Student: What is the starting design, and how does it sit on its target?

Tutor: It is a nanobody against the co-chaperonin GroES from a Chloroflexota bacterium, and it has no reliably predicted position on that protein. All structures and binding outcomes here are computed, not measured.

Student: So these are the two chains, each numbered sequentially, with every substitution falling in the nanobody.

Target: MATELKPLNDRIVIKPLQQEQVLSSGIVIPDSAKEKPQQGEVIAIGPGKRDDDGNRVPLDIEMGDRILYKKYTGQEIQIDNEDLIVLEEREVLAKLIV

Starting design: EVQLVESGGGLVQPGGSLRLSCAASGSLSGIIRSAWYRQAPGKGRELVAGIGKNGGIYYADSVKGRFTISRDNAKNTLYLQMNSLRPEDTAVYYCAFWVPNEDSNTFAHYWGQGTLVTVSS

This is the structural model for those sequences.
């Protein structure tokens, strides 16, 4: 039954956190008229993009990191009844140190 | 070799409470995610609650406000406090740990054998 995702290049798979988790982290996130920032936890990472010489550039994001990203960024997917998001590294706004 | 052993399941009346435990034997380091899943007869396995390396918590909408996940890192034990139980919570509950593989950006899942929770009068 288990399906594993192996992200390519600089892609990461995250589990979006619920809004009460964002508030409990102590980060004040202002309400905007158009979008709210989102938090997620990284559950899989790709090997990194290749540079012009073909070398892998490691991601600055690690499995288990808590990250902040823009709402409506990335591709929403559902695997085994679990809602996940695939992001590129550049779509991550920040890592949260908690 | 790591083994996960769930306990705390049983038969309970609607509105009752149970506390599930999941103890890890052996050494686990680098756990990035600990979670409870459940599977009712004839249905697919679903994520119930999870807790990440840095304390981020997820609950399925069907259990929010009733279930509480927690983890005791000193004991390598994951808990699920289940309150206000309903007949639709009847399922086999499994704990799972996600651990990065040593030399890659992939992970291994460790699954328990499951503990049955039956909610009926």
């Amino acid at each position: 039954m288990a399906t594993e995702l192996k992200p390519l290049n600089d892609r990461i798979v995250i589990k979006p956190l619920q809004q009460e988790q964002v508030l409990s982290s102590g980060i004040v996130i202002p309400d905007s008229a158009k979008e709210k920032p989102q938090q997620g936890e990284v559950i899989a990472i790709g090997p990194g993009k290749r540079d012009d010489d073909g070398n892998r550039v490691p991601l600055d994001i690690e499995m288990g990191d808590r990250i902040l990203y823009k709402k409506y960024t990335g591709q929403e997917i559902q695997i085994d009844n679990e809602d996940l998001i695939v992001l590129e590294e550049r779509e991550v706004l920040a890592k949260l140190i908690v | 070799e790591v083994q996960l052993v769930e306990s705390g399941g049983g038969l309970v009346q609607p509105g009752g409470s149970l506390r599930l435990s999941c103890a890890a034997s052996g050494s686990l380091s680098g756990i990035i995610r600990s979670a409870w899943y459940r599977q009712a007869p004839g249905k697919g396995r679903e994520l119930v609650a999870g807790i990440g390396k840095n304390g981020g918590i997820y609950y399925a909408d069907s259990v929010k406000g009733r279930f509480t996940i927690s983890r005791d890192n000193a004991k390598n034990t994951l808990y699920l406090q289940m309150n206000s139980l309903r007949p639709e919570d009847t399922a086999v509950y499994y704990c799972a740990f996600w651990v990065p593989n040593e030399d890659s950006n992939t992970f291994a899942h460790y699954w328990g054998q499951g503990t049955l929770v039956t909610v009926s009068s």

What is the predicted verdict on R33T+K53S: tighter, looser or the same?

Tutor: Looser. The candidate removes positive charges from CDR1 and CDR2, but neither version settles into a clear pose, so contacts cannot explain the drop. The start remains the working design.

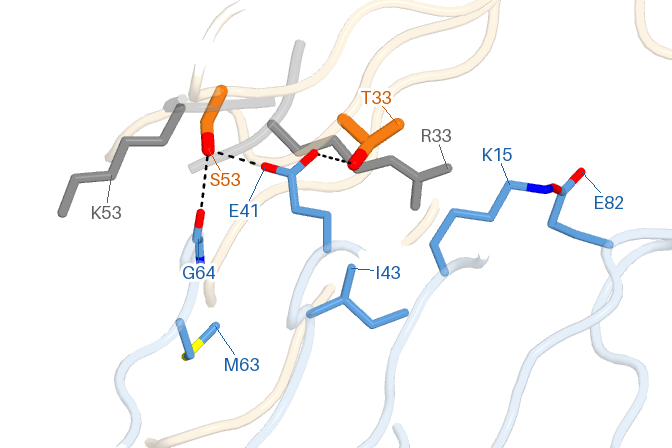
R33T+K53S, with old side chains gray, new ones orange, and target residues including K15, E41 and E82 blue. Only one of the repeated predictions is pictured each time, with dashes for its possible hydrogen bonds; the text goes by what most predictions agree on, which may be fewer bonds.

Student: Is G52T+H109I expected to increase affinity?

Tutor: Yes, an increase is expected, and a definite pose emerges. In CDR2, T52 packs against target E41 and hydrogen-bonds to it, which glycine has no side chain to do. I109 in CDR3 only grazes target A2 and T3. The threonine looks the likelier contributor, but the two arrive together, and both enter the working design.

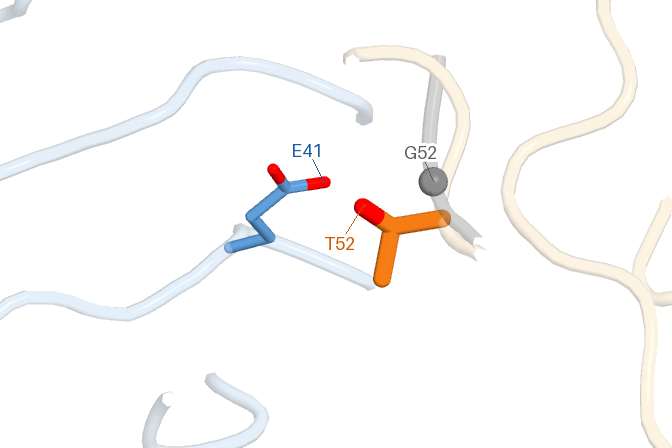
G52T beside target E41.

Student: How would you characterise the predicted outcome of I32M+T106A?

Tutor: Impaired binding, so neither is kept. In the working design, I32 of CDR1 rests against target I43 and M63, and T106 of CDR3 against target K6. With a more flexible methionine and a smaller alanine, the pose becomes uncertain. Either change could be loosening the fit.

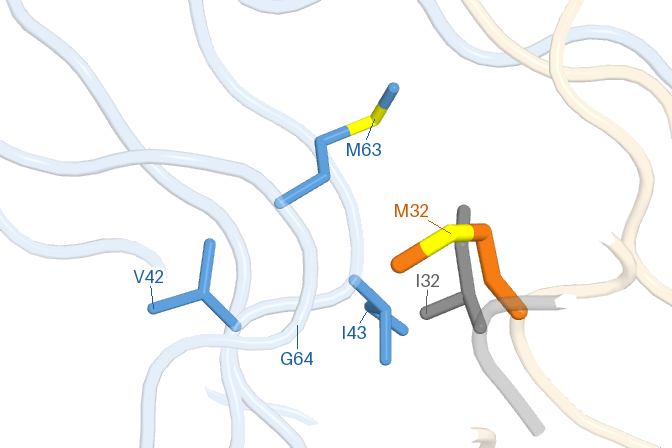
I32M with target V42, I43, M63 and G64.

Student: Does N105R+A108V model as a better binder, a worse one or an equivalent?

Tutor: A better binder, and both substitutions carry forward. N105 in CDR3 lies against target I45 and G46, hydrogen-bonding to the G46 backbone. R105 instead makes a backbone-to-backbone hydrogen bond with target I45 and packs on I45 and P47. No salt bridge appears, so arginine's long aliphatic stem may count for more than its charge. Position 108 makes no lasting contact either way, though valine could help indirectly.

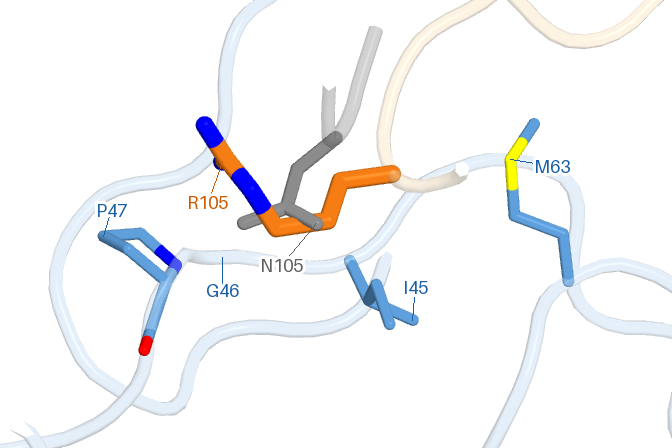
N105R with target I45, G46, P47 and M63.

Student: Which is predicted to bind more tightly, the G30R+A35N candidate or the working design?

Tutor: The candidate, which becomes the working design. Neither CDR1 position holds a steady contact before or after. Meanwhile, binder I32 loses touch with target M63, and framework Y37 loses its hydrogen bond to target E82. The contacts leave this gain unexplained.

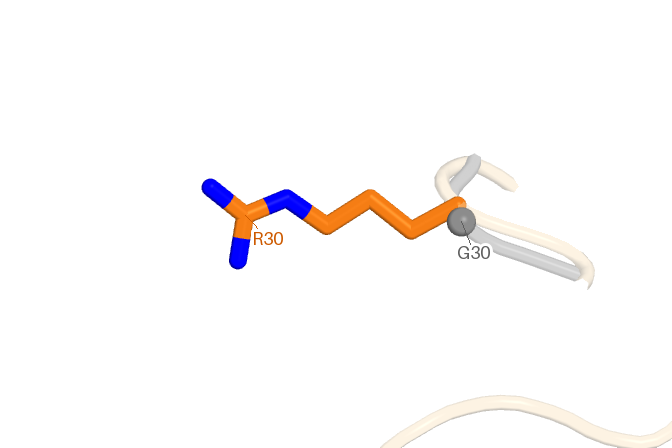
G30R, with no target residue near enough to be drawn.

Student: Does T52K+N54M come out tighter, looser or the same in the predictions?

Tutor: Much looser, with no dependable pose, and it is set aside. The working design uses T52 to hydrogen-bond to target E41, while N54 bonds to the backbone of target G64 and packs on V98. Lysine might seem a natural partner for glutamate, but it is probably too long here, and methionine cannot reproduce asparagine's hydrogen bonding.

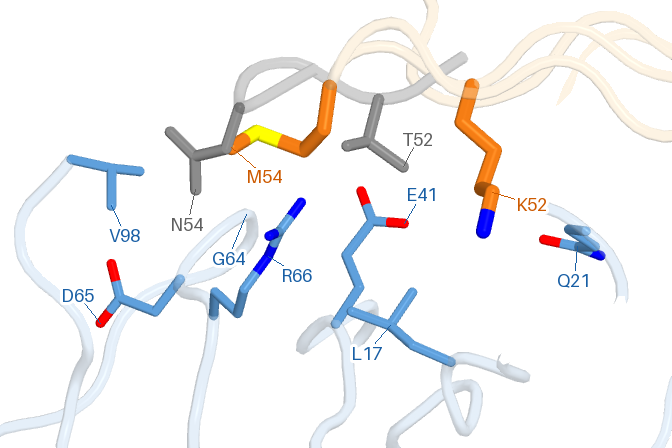
T52K+N54M with target residues including E41, G64 and V98.

Student: Should we expect higher affinity from G56Y+W98K?

Tutor: No; a large decrease is expected, and the working design stands. G56 in CDR2 only brushes target Q21, E41 and R66, while W98 in CDR3 packs against target I43. The candidate adds a ring at one site, trades a ring for a charge at the other, and loses its clear pose. This pair alone cannot tell us which matters.

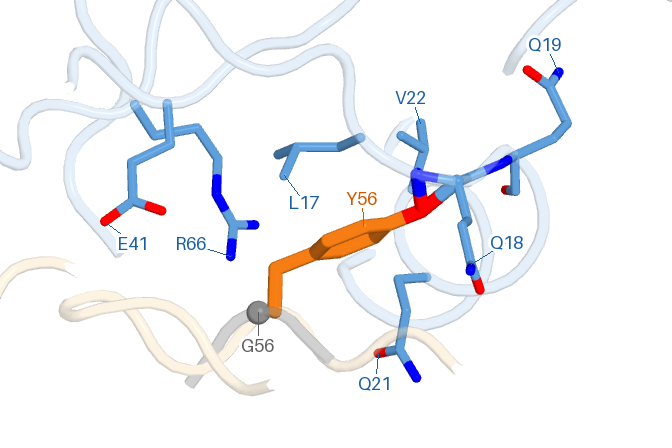
G56Y with target residues including L17, Q18, Q21 and R66.

Student: What binding outcome is computed for F107T+I109L?

Tutor: Severely impaired binding, so it is dropped. In CDR3, F107 packs on target A44 and I109 on target M1. T107 touches target L5, I43 and A44 and pairs backbones with L5, while L109 pairs backbones with target T3 and touches D80. Binder Y37 also regains its bond to target E82. However, the binder loses the hydrogen bond from T52 to target E41 and the salt bridge from R33 to target E82. The new contacts apparently do not make up for those losses or for the missing ring.

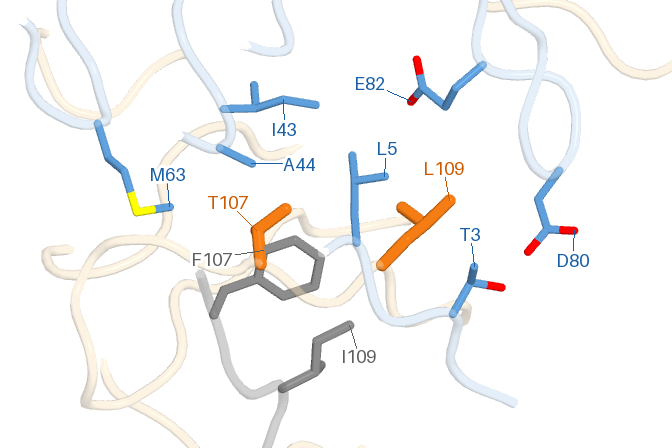
F107T+I109L with target residues including T3, L5, A44 and D80.

Student: Is N54G+G56Y predicted to be better, worse or equivalent?

Tutor: Worse, and it is not kept. Y56 reaches well beyond glycine, lying against target L17, Q18 and Q21 and bonding to the Q18 backbone, although binder Y59 loses its own bond to Q18. G54 makes a backbone hydrogen bond to target E41 but gives up asparagine's hold on target G64 and V98. That sacrifice may outweigh what the tyrosine adds.

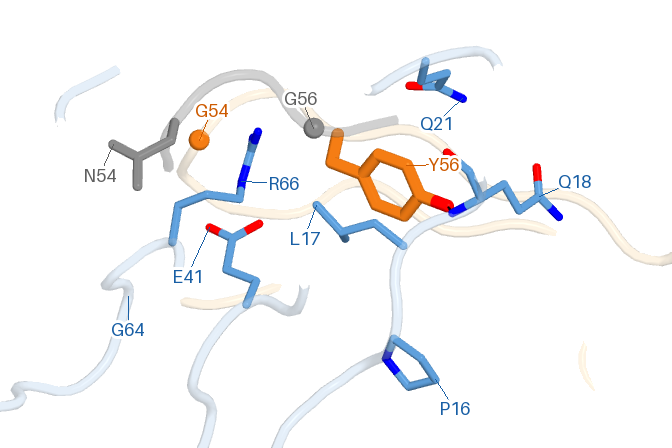
N54G+G56Y with target residues including L17, Q18, Q21, E41 and G64.

Student: Between N54G+W98K+Y110W and the working design, which has the tighter modelled binding?

Tutor: The working design, by a wide margin. The candidate cannot be placed with confidence. It removes both the asparagine that meets target G64 and V98 and the tryptophan that meets target I43, perhaps weakening two supports at once. Y110 in CDR3 has no stable contact to lose, and the effect of enlarging it is unknown.

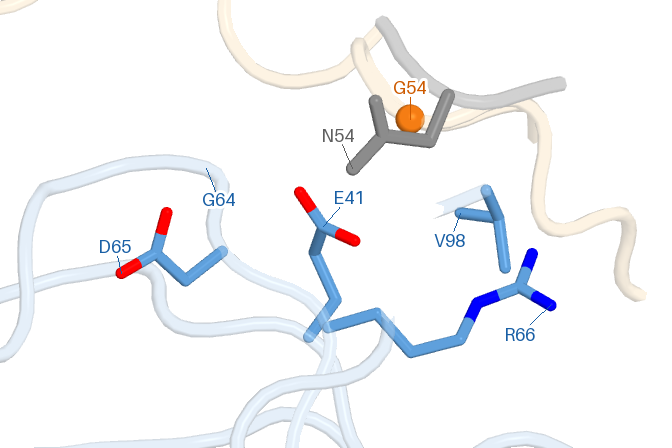
N54G with target residues including E41, G64 and V98.

Student: And the predicted verdict on Y58Q+T106I?

Tutor: Much looser, so the working design stays. Y58 in CDR2 lies against target K15 and Q18, and T106 against target K6. A flat ring suits the long stems of such residues, and glutamine offers less surface, while isoleucine removes threonine's hydroxyl. Either could account for the loss of a clear pose.

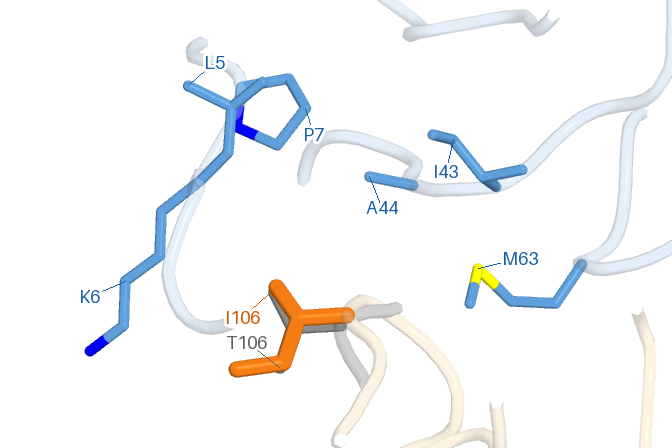
T106I with target residues including L5, K6 and P7.

Student: Is R33I+N54G expected to raise affinity?

Tutor: No; a decrease is expected, and the pair is dropped. R33 in CDR1 packs on target I43 and forms a salt bridge with E82, but sits near the like charge of target K15. I33 packs on both K15 and I43, and binder N35 and Y58 now hydrogen-bond to target E82. G54 bonds through its backbone to target E41 and R66, again without the G64 and V98 contacts. Every candidate replacing N54 has fared poorly, which casts suspicion on that substitution.

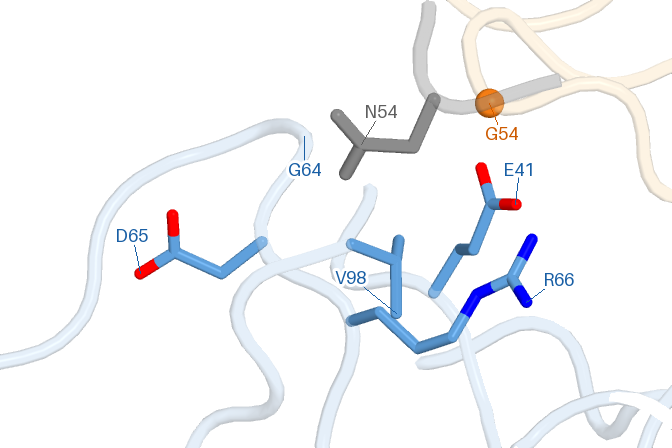
N54G with target residues including E41, G64, R66 and V98.

Student: How would you describe the computed outcome of I32L+R33I+G56Y?

Tutor: Improved binding, and all three join the working design. L32 touches target M63 as well as I43, where isoleucine reached only I43. I33 keeps the packing on target I43 and removes the charge beside K15. The salt bridge goes, but binder N35 hydrogen-bonds to target E82, and Y37 to the backbone of target D80. Y56 again covers target L17, Q18 and Q21 and bonds to the Q18 backbone. R33I and G56Y each lost ground alongside N54G, so keeping the asparagine may matter, though L32 is also new.

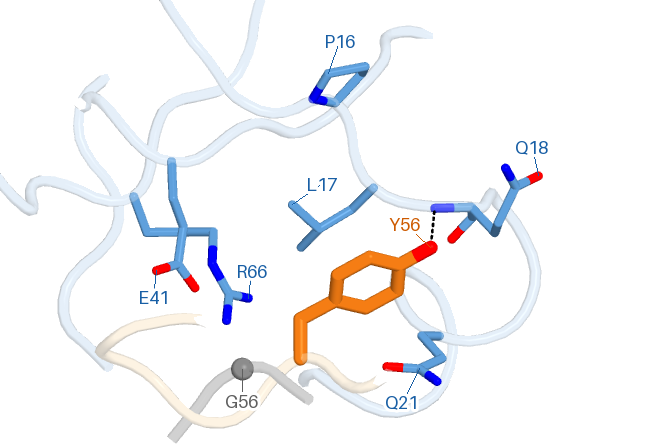
G56Y with target residues including L17, Q18 and Q21.

Student: Does W98K+T106S model as better, worse or equivalent?

Tutor: About equivalent, so the working design is unchanged. By now W98 packs on target I43, I79, E82 and L84. K98 retains only the I43 packing but adds a salt bridge to E82, which may compensate. S106 touches target K6 just as threonine does. The earlier W98K candidates had different partner substitutions and still carried R33, whose charge might have competed for target E82.

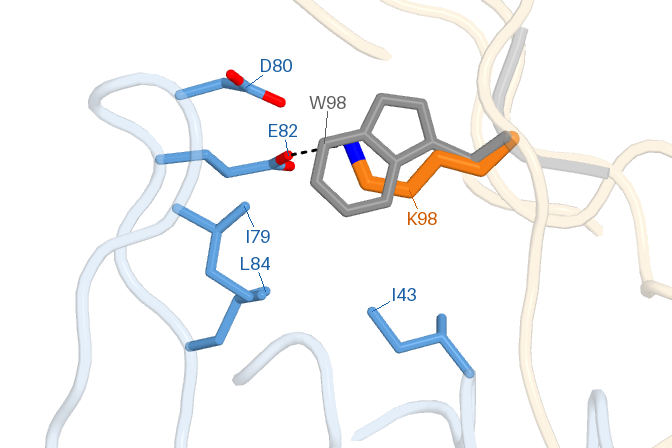
W98K with target residues including I43, I79, E82 and L84.

Student: Which is predicted to hold the target more tightly, T106S+I109G or the working design?

Tutor: The working design, by far, and it stays. T106 rests on target K6, while I109 merely skims target D80, yet the candidate has no convincing pose. Since S106 was tolerated alongside K98, glycine is the stronger suspect. It may leave CDR3 too flexible, as the slight contact lost hardly explains the drop.

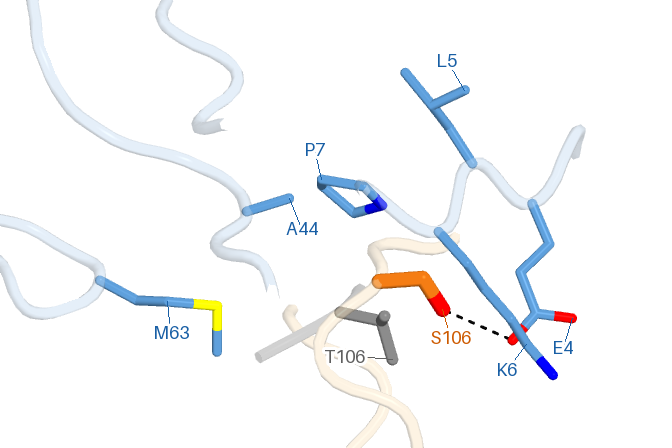
T106S with target residues including L5, K6 and P7.

Student: Is T52G+Y56R+R105I predicted tighter, looser or the same?

Tutor: Much looser, and it is set aside. It removes the threonine that bonds to target E41, the ring covering target L17, Q18 and Q21, and the arginine lying along target I45 and P47. No reliable pose remains, and the blame cannot be divided among the three.

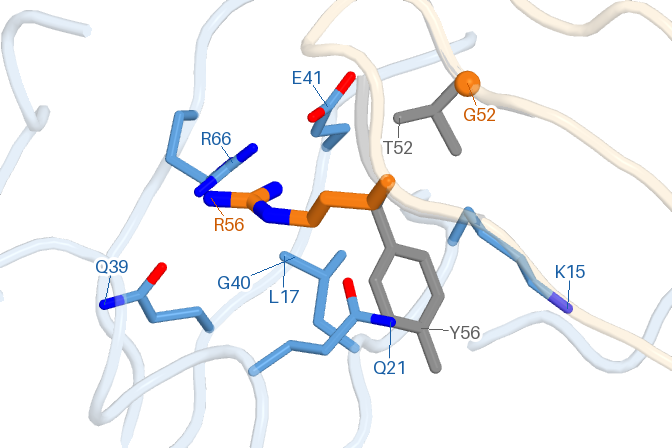
T52G+Y56R laid onto the earlier design's pose, with target residues including L17, Q21, E41 and R66.

Student: Is an increase in affinity expected from T52R+F107M?

Tutor: No; a large decrease is expected, again without a clear pose. T52 bonds to target E41, and F107 packs on target I43 and A44. Arginine, like lysine, may be too long for position 52, and methionine lacks phenylalanine's rigid, flat face. Neither is kept.

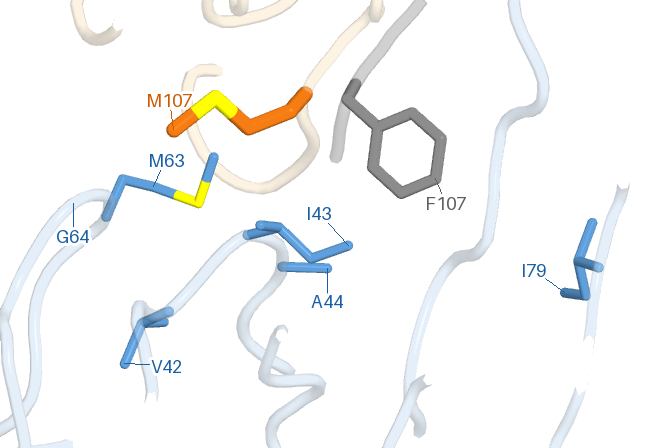
F107M with target residues including I43, A44 and M63.

Student: Which design is best overall?

Tutor: The one carrying G30R+I32L+R33I+A35N+G52T+G56Y+N105R+A108V+H109I. It is predicted to bind far better than the start, with a confidently modelled interface.

Final design: EVQLVESGGGLVQPGGSLRLSCAASGSLSRILISNWYRQAPGKGRELVAGITKNGYIYYADSVKGRFTISRDNAKNTLYLQMNSLRPEDTAVYYCAFWVPNEDSRTFVIYWGQGTLVTVSS

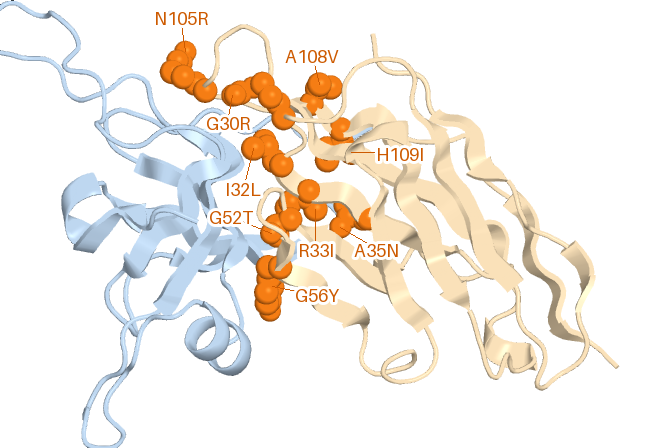
The whole final complex, with the target pale blue, the binder pale orange, and side chains that differ from the start as orange spheres.

Student: What does this target want from a binder?

Tutor: The predictions favor hydrophobic side chains around target I43, supplied by binder L32, I33, W98 and F107, although lysine can serve at 98 in one setting. At the edges, they favor rings at 56 and 58, against the target's L17, Q18 and Q21 and its K15 and E82 respectively. They also favor a long side chain at 105 along target I45 and P47, and a small hydroxyl-bearing one at 106 beside target K6.

Short polar residues suit the hydrogen-bonding sites: binder T52 for target E41, N54 for the target's G64 backbone, and N35 for target E82, with framework Y37 reaching target D80.

The predictions argue against glycine or long positive side chains at 52, replacing N54, giving up the rings at 58 or 107, and glycine at 109. Each of those warnings rests on substitutions made in combination, so it is an inference about the individual position.